# Shaping a nanobody interface with DNA topoisomerase IV

The target was a protein annotated as DNA topoisomerase IV, possibly a single domain of it. Its site consisted mainly of strands bearing aromatic, aliphatic and acidic side chains, together with a short helical segment and several loops.

Target sequence: MKKIVLLIPILLLFTACYSPQRDCVQFKTGSFQFESYLNGELVTSTFVRNDSIEIDRFQGKTDTSSVRWINDCEYIVKNLNPKNMAEEKPLHIKILTTDRNSYTFEYGLVGQTKKQKGSVTKID

Starting nanobody: QVKLQQSGGGLVQPGGSLRLSCAASESISGINVMGWYRQAPGNQRELVATIDSDGRTNYADSVKGRFTISRDNAKNTVYLQMNNLEPGDTAVYYCNLGWRTPPVGTLDYWGQGTQVTVSS

This is the structural model for those sequences.
Amino acid sequence: MKKIVLLIPILLLFTACYSPQRDCVQFKTGSFQFESYLNGELVTSTFVRNDSIEIDRFQGKTDTSSVRWINDCEYIVKNLNPKNMAEEKPLHIKILTTDRNSYTFEYGLVGQTKKQKGSVTKID
Amino acid sequence: QVKLQQSGGGLVQPGGSLRLSCAASESISGINVMGWYRQAPGNQRELVATIDSDGRTNYADSVKGRFTISRDNAKNTVYLQMNNLEPGDTAVYYCNLGWRTPPVGTLDYWGQGTQVTVSS
């Protein structure tokens, strides 16, 4: 009796707390609103993504890009009709946290160490 | 609103040197590419040199070994050192700042332009 009762508390202590998994797959396609801070101001845009293409609207401009997922939570975006050298450089995006209808992410130019963060809400 | 103020330029003899400067009115942090483009009369604007936020540079083949781009992040300024200038370098030189924003856009800013004339 005493030995069995002592084993039960010890066994319960070995149930590890697991970090919640990101649920990135639900965000691979759909319609989205982006928010980030640039120069201390909140900027917003909208975009639509499918398995291979993303169409973005930002400040009256429309851009079409290829999307290539490296894994469930990371993808590369390359503008298909770049207008300058900055747009010619591909972006690496990594989803950091997910919620029911939103995610946070970090991004940077492929091969660079500098990163910036933002958040996205799925609106469809 | 970021403003890019250019300085330098002018008339120089072949083989001479000039240094162009481009100062941003605000901090140039975040994911960005700064660069110099040039446009001669009757031609399209062409890339001369770029420098990204990690300090990686790229040069047009026509200027490699003669031009050097650099940036001073404390002064929010990009420089173009132009050595061994040739008549073919005569153009209006434009500074550019491209802040990359997700999903794939840029906030794109241009300086007012600086004339460089190489004439014997």

All structures and effects on binding described here were calculated, and none was measured. Residues are numbered sequentially along each chain, without an antibody numbering scheme. Each round applied an edit to the baseline, the best design up to that point.

## The CDR3 tip and the flanking loops

In round 1, the CDR3 edit P103G left predicted binding about the same, and it was not kept. Pro103 had rested against the target's Phe47, Glu54 and Asp56, whereas glycine formed a backbone hydrogen bond to target Ser45. The binder's Thr101 and Val104 also gained contact with target Phe34, which may have offset the loss of the proline ring.

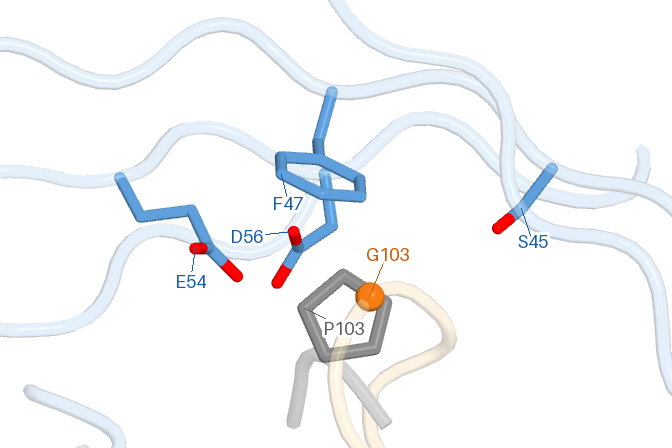
The P103G edit, with the old side chain in gray, the new residue in orange, and target Ser45, Phe47, Glu54 and Asp56 in blue. These views use one predicted model apiece and draw its polar contacts as dashes; only those that persist from model to model count as bonds in the text.

Round 2 tried D54T in CDR2, which the calculation disfavored. Asp54 had touched target Gln112 and hydrogen-bonded to both the backbone and side chain of target Thr113. Threonine lacks the carboxylate that probably supported those bonds, but the variant could not be placed reliably on the target, so this explanation remained tentative.

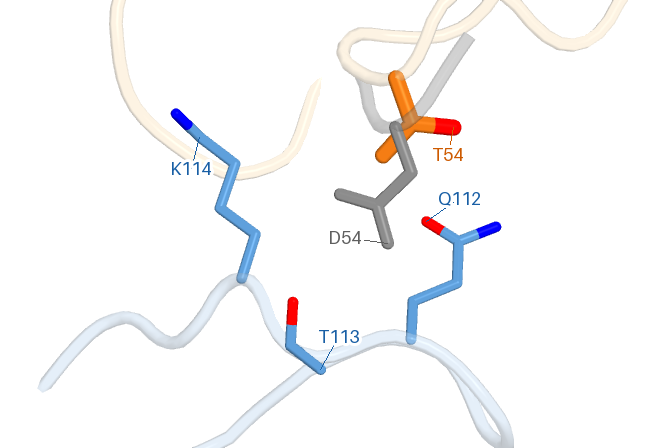
The D54T edit beside target Gln112, Thr113 and Lys114.

The CDR1 edit I31M, in round 3, was predicted to diminish binding. Ile31 had lain against the target's Tyr107, Leu109, Lys114 and Lys115. Methionine is also hydrophobic, but it is longer and more flexible, so shape may have mattered here. No dependable model of the complex emerged to test that idea, and the starting design remained the baseline.

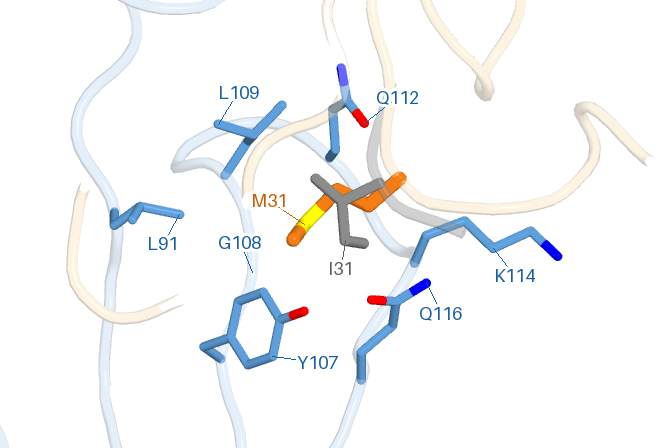
The I31M edit with target Tyr107, Leu109, Lys114 and Gln116.

Round 4 introduced G105S in CDR3, and the calculation strongly favored it. Gly105 had only grazed target Asp63, while serine hydrogen-bonded to that residue and packed against target Phe58. A small hydroxyl group is a good partner for a carboxylate, and replacing glycine also restricts the backbone, so both effects may have helped to settle the loop.

Other contacts shifted as well. The binder's Pro102 left target Phe105 and Tyr107 for Ser45 and Phe58, its Pro103 left target Phe47, and its Ile31 gained a backbone hydrogen bond to target Gln116. The G105S design became the baseline.

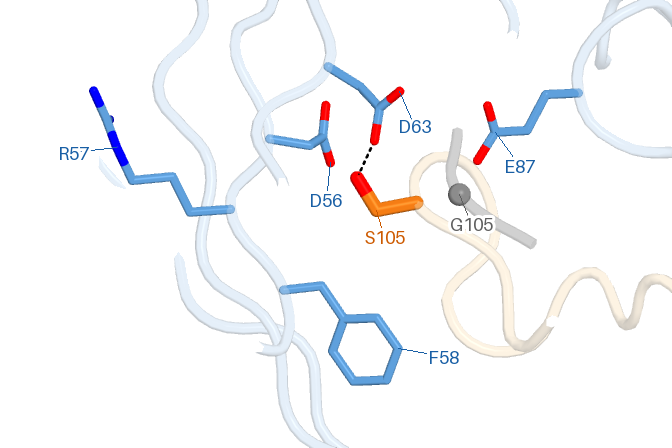
The G105S edit among target Asp56, Phe58, Asp63 and Glu87.

## The start of CDR3

In round 5, W99R made no clear difference to predicted binding. Tryptophan and arginine both leaned on target Leu38, suggesting that the long arginine side chain could supply the same contact without an aromatic ring. The baseline retained Trp99.

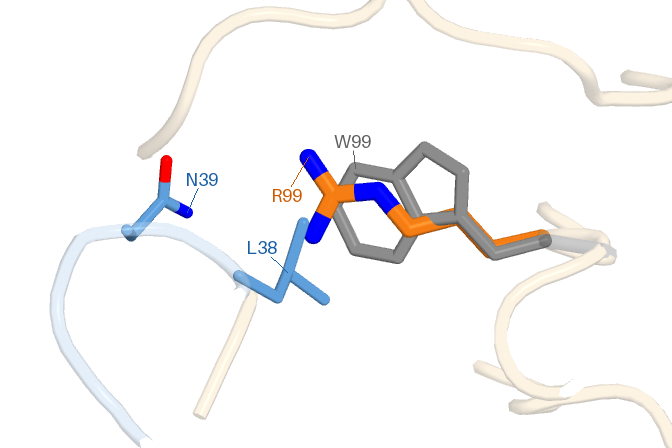
The W99R edit next to target Leu38 and Asn39.

G98K followed in round 6 and was predicted to boost binding. Gly98 had scarcely reached target Ala86, but lysine lay against both Asn84 and Ala86 at the target's helical segment. It formed no salt bridge, so the benefit probably came from filling space with its long side chain. In CDR2, Thr50 lost contact with target Met85, while Arg56 lost its hydrogen bond to the backbone of target Gly111 and came near target Lys89. Despite these apparent costs, G98K joined G105S in the baseline.

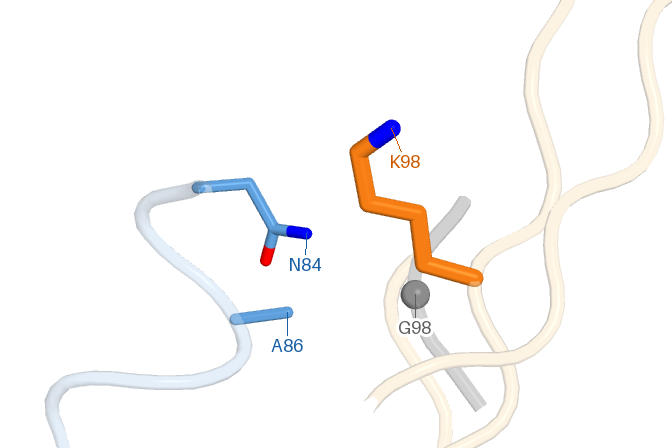
The G98K edit beside target Asn84 and Ala86.

Round 7 tested R100L, which was predicted to diminish binding sharply. Arg100 had hydrogen-bonded to the backbone of target Ala86 and Lys89 and packed against target Glu87 and Leu91, while its own backbone bonded to target Tyr107 and Gln116. Leucine offered only nonpolar contact with the target's Leu91 and Leu109. A guanidinium group can donate hydrogen bonds to several carbonyls at once, and hydrophobic packing apparently could not replace that anchoring.

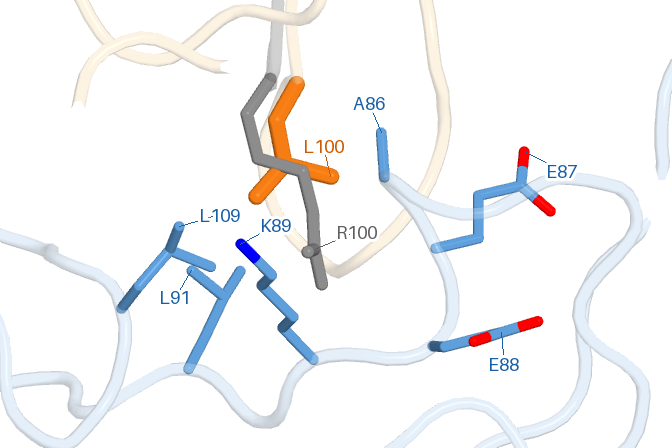
The R100L edit with target Ala86, Glu87, Lys89, Leu91 and Leu109.

## The aromatic face of the strands

In round 8, P103G was applied to the current baseline and was strongly disfavored by the calculation. Pro103 by then sat against the target's Phe34, Phe105 and Tyr107, aromatic rings that suit the compact ring of proline. Glycine merely brushed target Phe34, Ser45 and Asp56, and the binder's Pro102 returned to target Phe105. The same edit had been neutral in round 1, when proline had different neighbors. The value of a residue can therefore change once other edits have rearranged its loop.

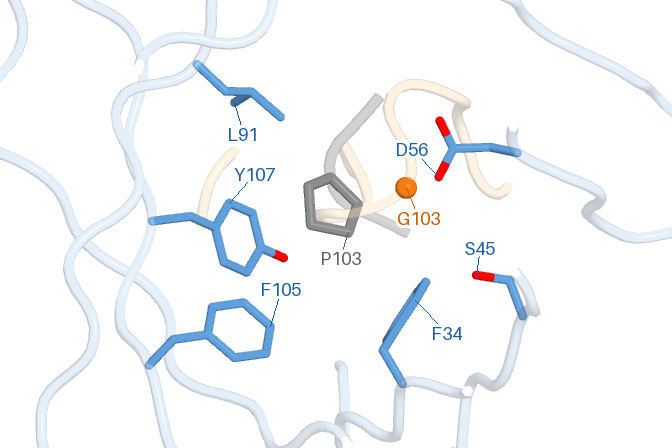
The P103G edit with target Phe34, Ser45, Asp56, Phe105 and Tyr107.

Round 9 made the CDR1 edit I31P, and predicted binding was greatly diminished. Ile31 had covered target Tyr107 through Leu109 and Lys114 through Gln116, with a backbone hydrogen bond to the last of these. Proline touched only target Leu91 and Leu109. It has no amide hydrogen to donate and constrains the backbone, either of which could have undone the original fit. A new hydrogen bond from binder Ser29 to target Gln116 evidently did not compensate.

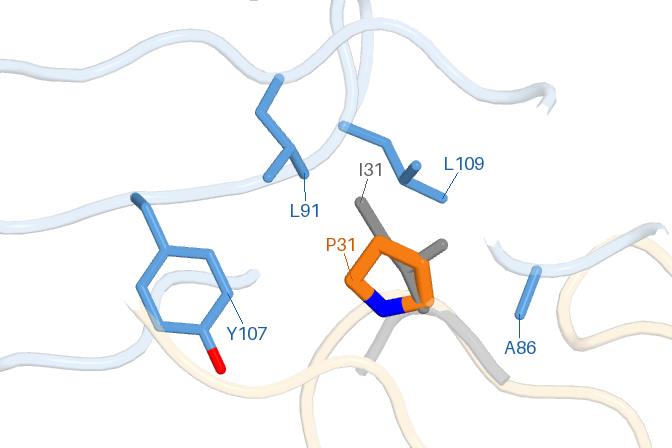
The I31P edit near target Leu91, Tyr107 and Leu109, with the old binder laid onto the new pose.

The CDR3 edit T101L, in round 10, was heavily disfavored. Thr101 had made only glancing contacts, whereas leucine packed against target Leu38 and Phe58. However, the binder's Arg100 lost its backbone hydrogen bonds to target Tyr107 and Gln116, and its Pro102 moved back onto target Phe105 and Tyr107. The larger side chain seemed to gain local contact by displacing its neighbors.

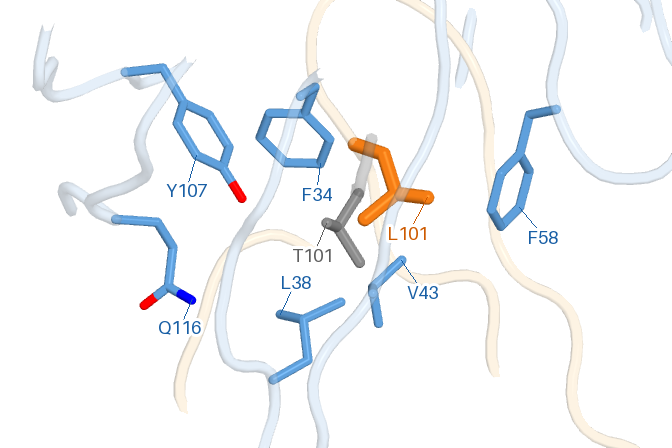
The T101L edit among target Phe34, Leu38, Phe58 and Tyr107.

## The polar rim

In round 11, T106R in CDR3 was predicted to diminish binding substantially. Thr106 had hydrogen-bonded to target Asn84 and Glu87 through its side chain, and to target Lys61 and Glu87 through its backbone. Arginine instead formed a salt bridge with target Asp63 and bonded to the backbone of target Thr62, while approaching the positive charge of target Lys83. The new ion pair probably could not repay the loss of threonine's close network and the added repulsion.

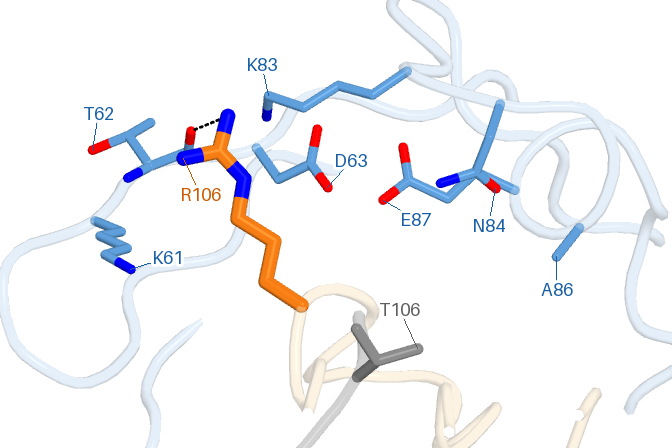
The T106R edit with target Lys61, Asp63, Lys83, Asn84 and Glu87.

Round 12 shortened a CDR1 side chain with E26D, which was neither favored nor disfavored. Glu26 had rested on target Asn39, and aspartate hardly reached it. That contact appeared to contribute little, and the baseline kept glutamate.

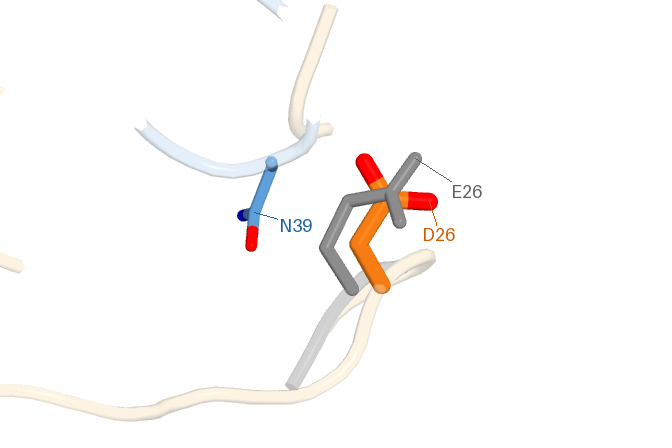
The E26D edit beside target Asn39.

## The strand surface under CDR3 and CDR1

P103A, the CDR3 edit of round 13, was strongly disfavored by the calculation. Alanine kept contact with target Phe34 but exchanged the target's Phe105 and Tyr107 for Asp56 and Phe58. As with glycine in round 8, the binder's Pro102 shifted onto target Phe105. Both results suggested that this loop arrangement depended on the shape and rigidity of proline, which a methyl group could not supply.

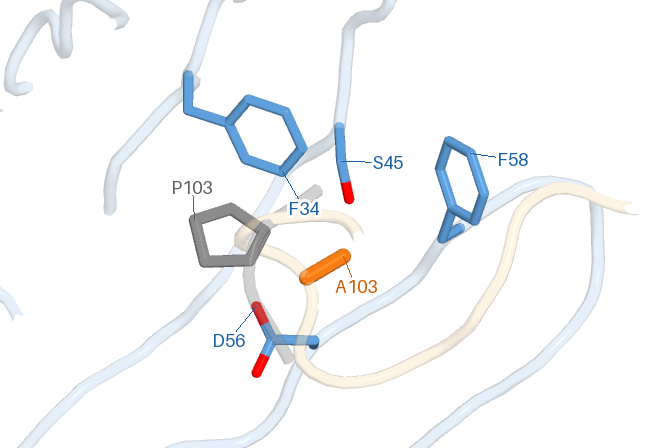
The P103A edit near target Phe34, Asp56 and Phe58, with the old binder laid onto the new pose.

Round 14 placed I31Q in CDR1 and was predicted to diminish binding greatly. The position of the variant on the target was too uncertain to assign contacts. A polar amide would plausibly be a poor substitute for isoleucine against target Tyr107 and Leu109. Taken with methionine and proline, the result pointed to a need for a branched hydrophobic residue with an ordinary backbone.

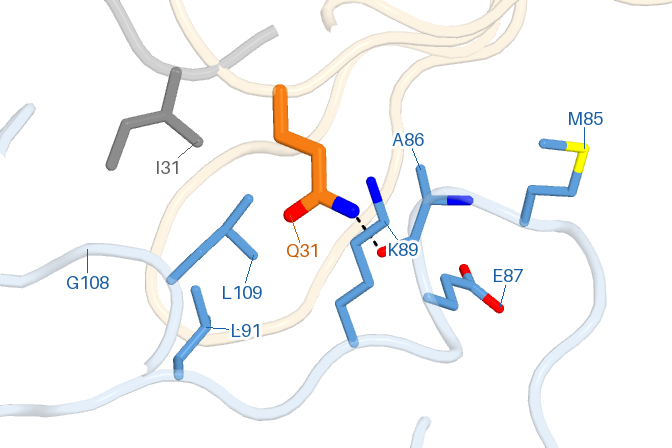
The I31Q edit with target Ala86, Lys89, Leu91 and Leu109.

In round 15, V104I enlarged a CDR3 side chain, and the calculation disfavored it by a wide margin. Val104 had packed against target Asp56 and Val77, with a backbone hydrogen bond to target Asn79. Isoleucine spread across the target's Asp63, Val77, Lys78, Asn79 and Leu91 but lost that bond, and binder Pro102 again moved to target Phe105 and Tyr107. One extra carbon was apparently enough to reseat the loop.

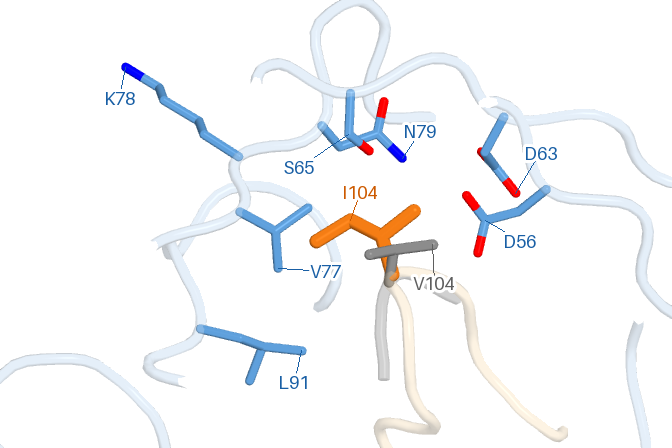
The V104I edit among target Asp56, Asp63, Val77, Asn79 and Leu91.

## The CDR2 edge

Round 16 tried R56W, which was predicted to diminish binding severely. Arg56 had stood close to the like charge of target Lys89, and tryptophan only skimmed target Gln112. Removing a repulsion would ordinarily be expected to help, so the contacts did not explain this result.

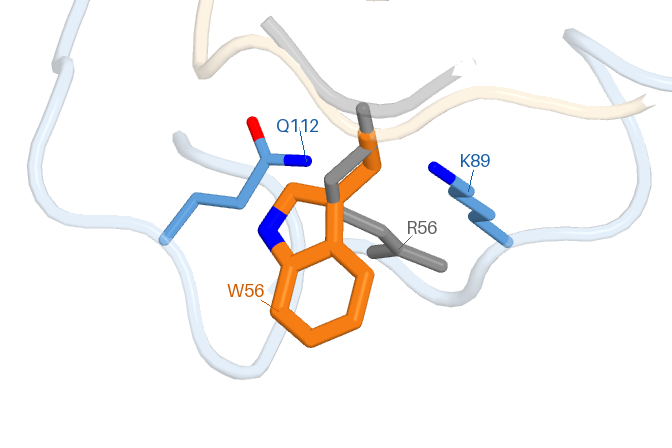
The R56W edit near target Lys89 and Gln112.

## The interface as a whole

The best design carried G105S and G98K. The calculation strongly favored it over the starting nanobody, although its modelled interface was only moderately certain.

Final nanobody: QVKLQQSGGGLVQPGGSLRLSCAASESISGINVMGWYRQAPGNQRELVATIDSDGRTNYADSVKGRFTISRDNAKNTVYLQMNNLEPGDTAVYYCNLKWRTPPVSTLDYWGQGTQVTVSS

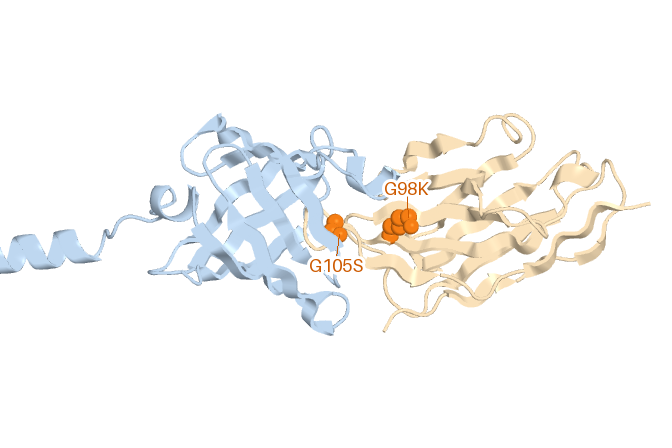
The final complex, with the target in pale blue, the binder in pale orange, and the side chains introduced by G98K and G105S as orange spheres.

The predictions favored an interface carried by CDR3 and supported by Ile31 in CDR1. On the target's strands, they preferred closely fitting nonpolar binder residues: isoleucine at 31, proline at 103 against the aromatic rings, and valine at 104. Around the target's Asp63 and helical segment, they favored small hydroxyl side chains at binder positions 105 and 106, arginine at 100 to engage the target backbone, and the reach of lysine at 98.

Binder positions 26 and 99 tolerated the substitutions tried, whereas Asp54 and Arg56 were better retained, for less certain reasons. The predictions argued against adding bulk at 101, 104 or 106, and against trading established hydrogen bonds for extra packing. Several disfavored edits made new contacts of their own while disturbing the rest of CDR3, so a side chain's fit had to be judged across the whole loop.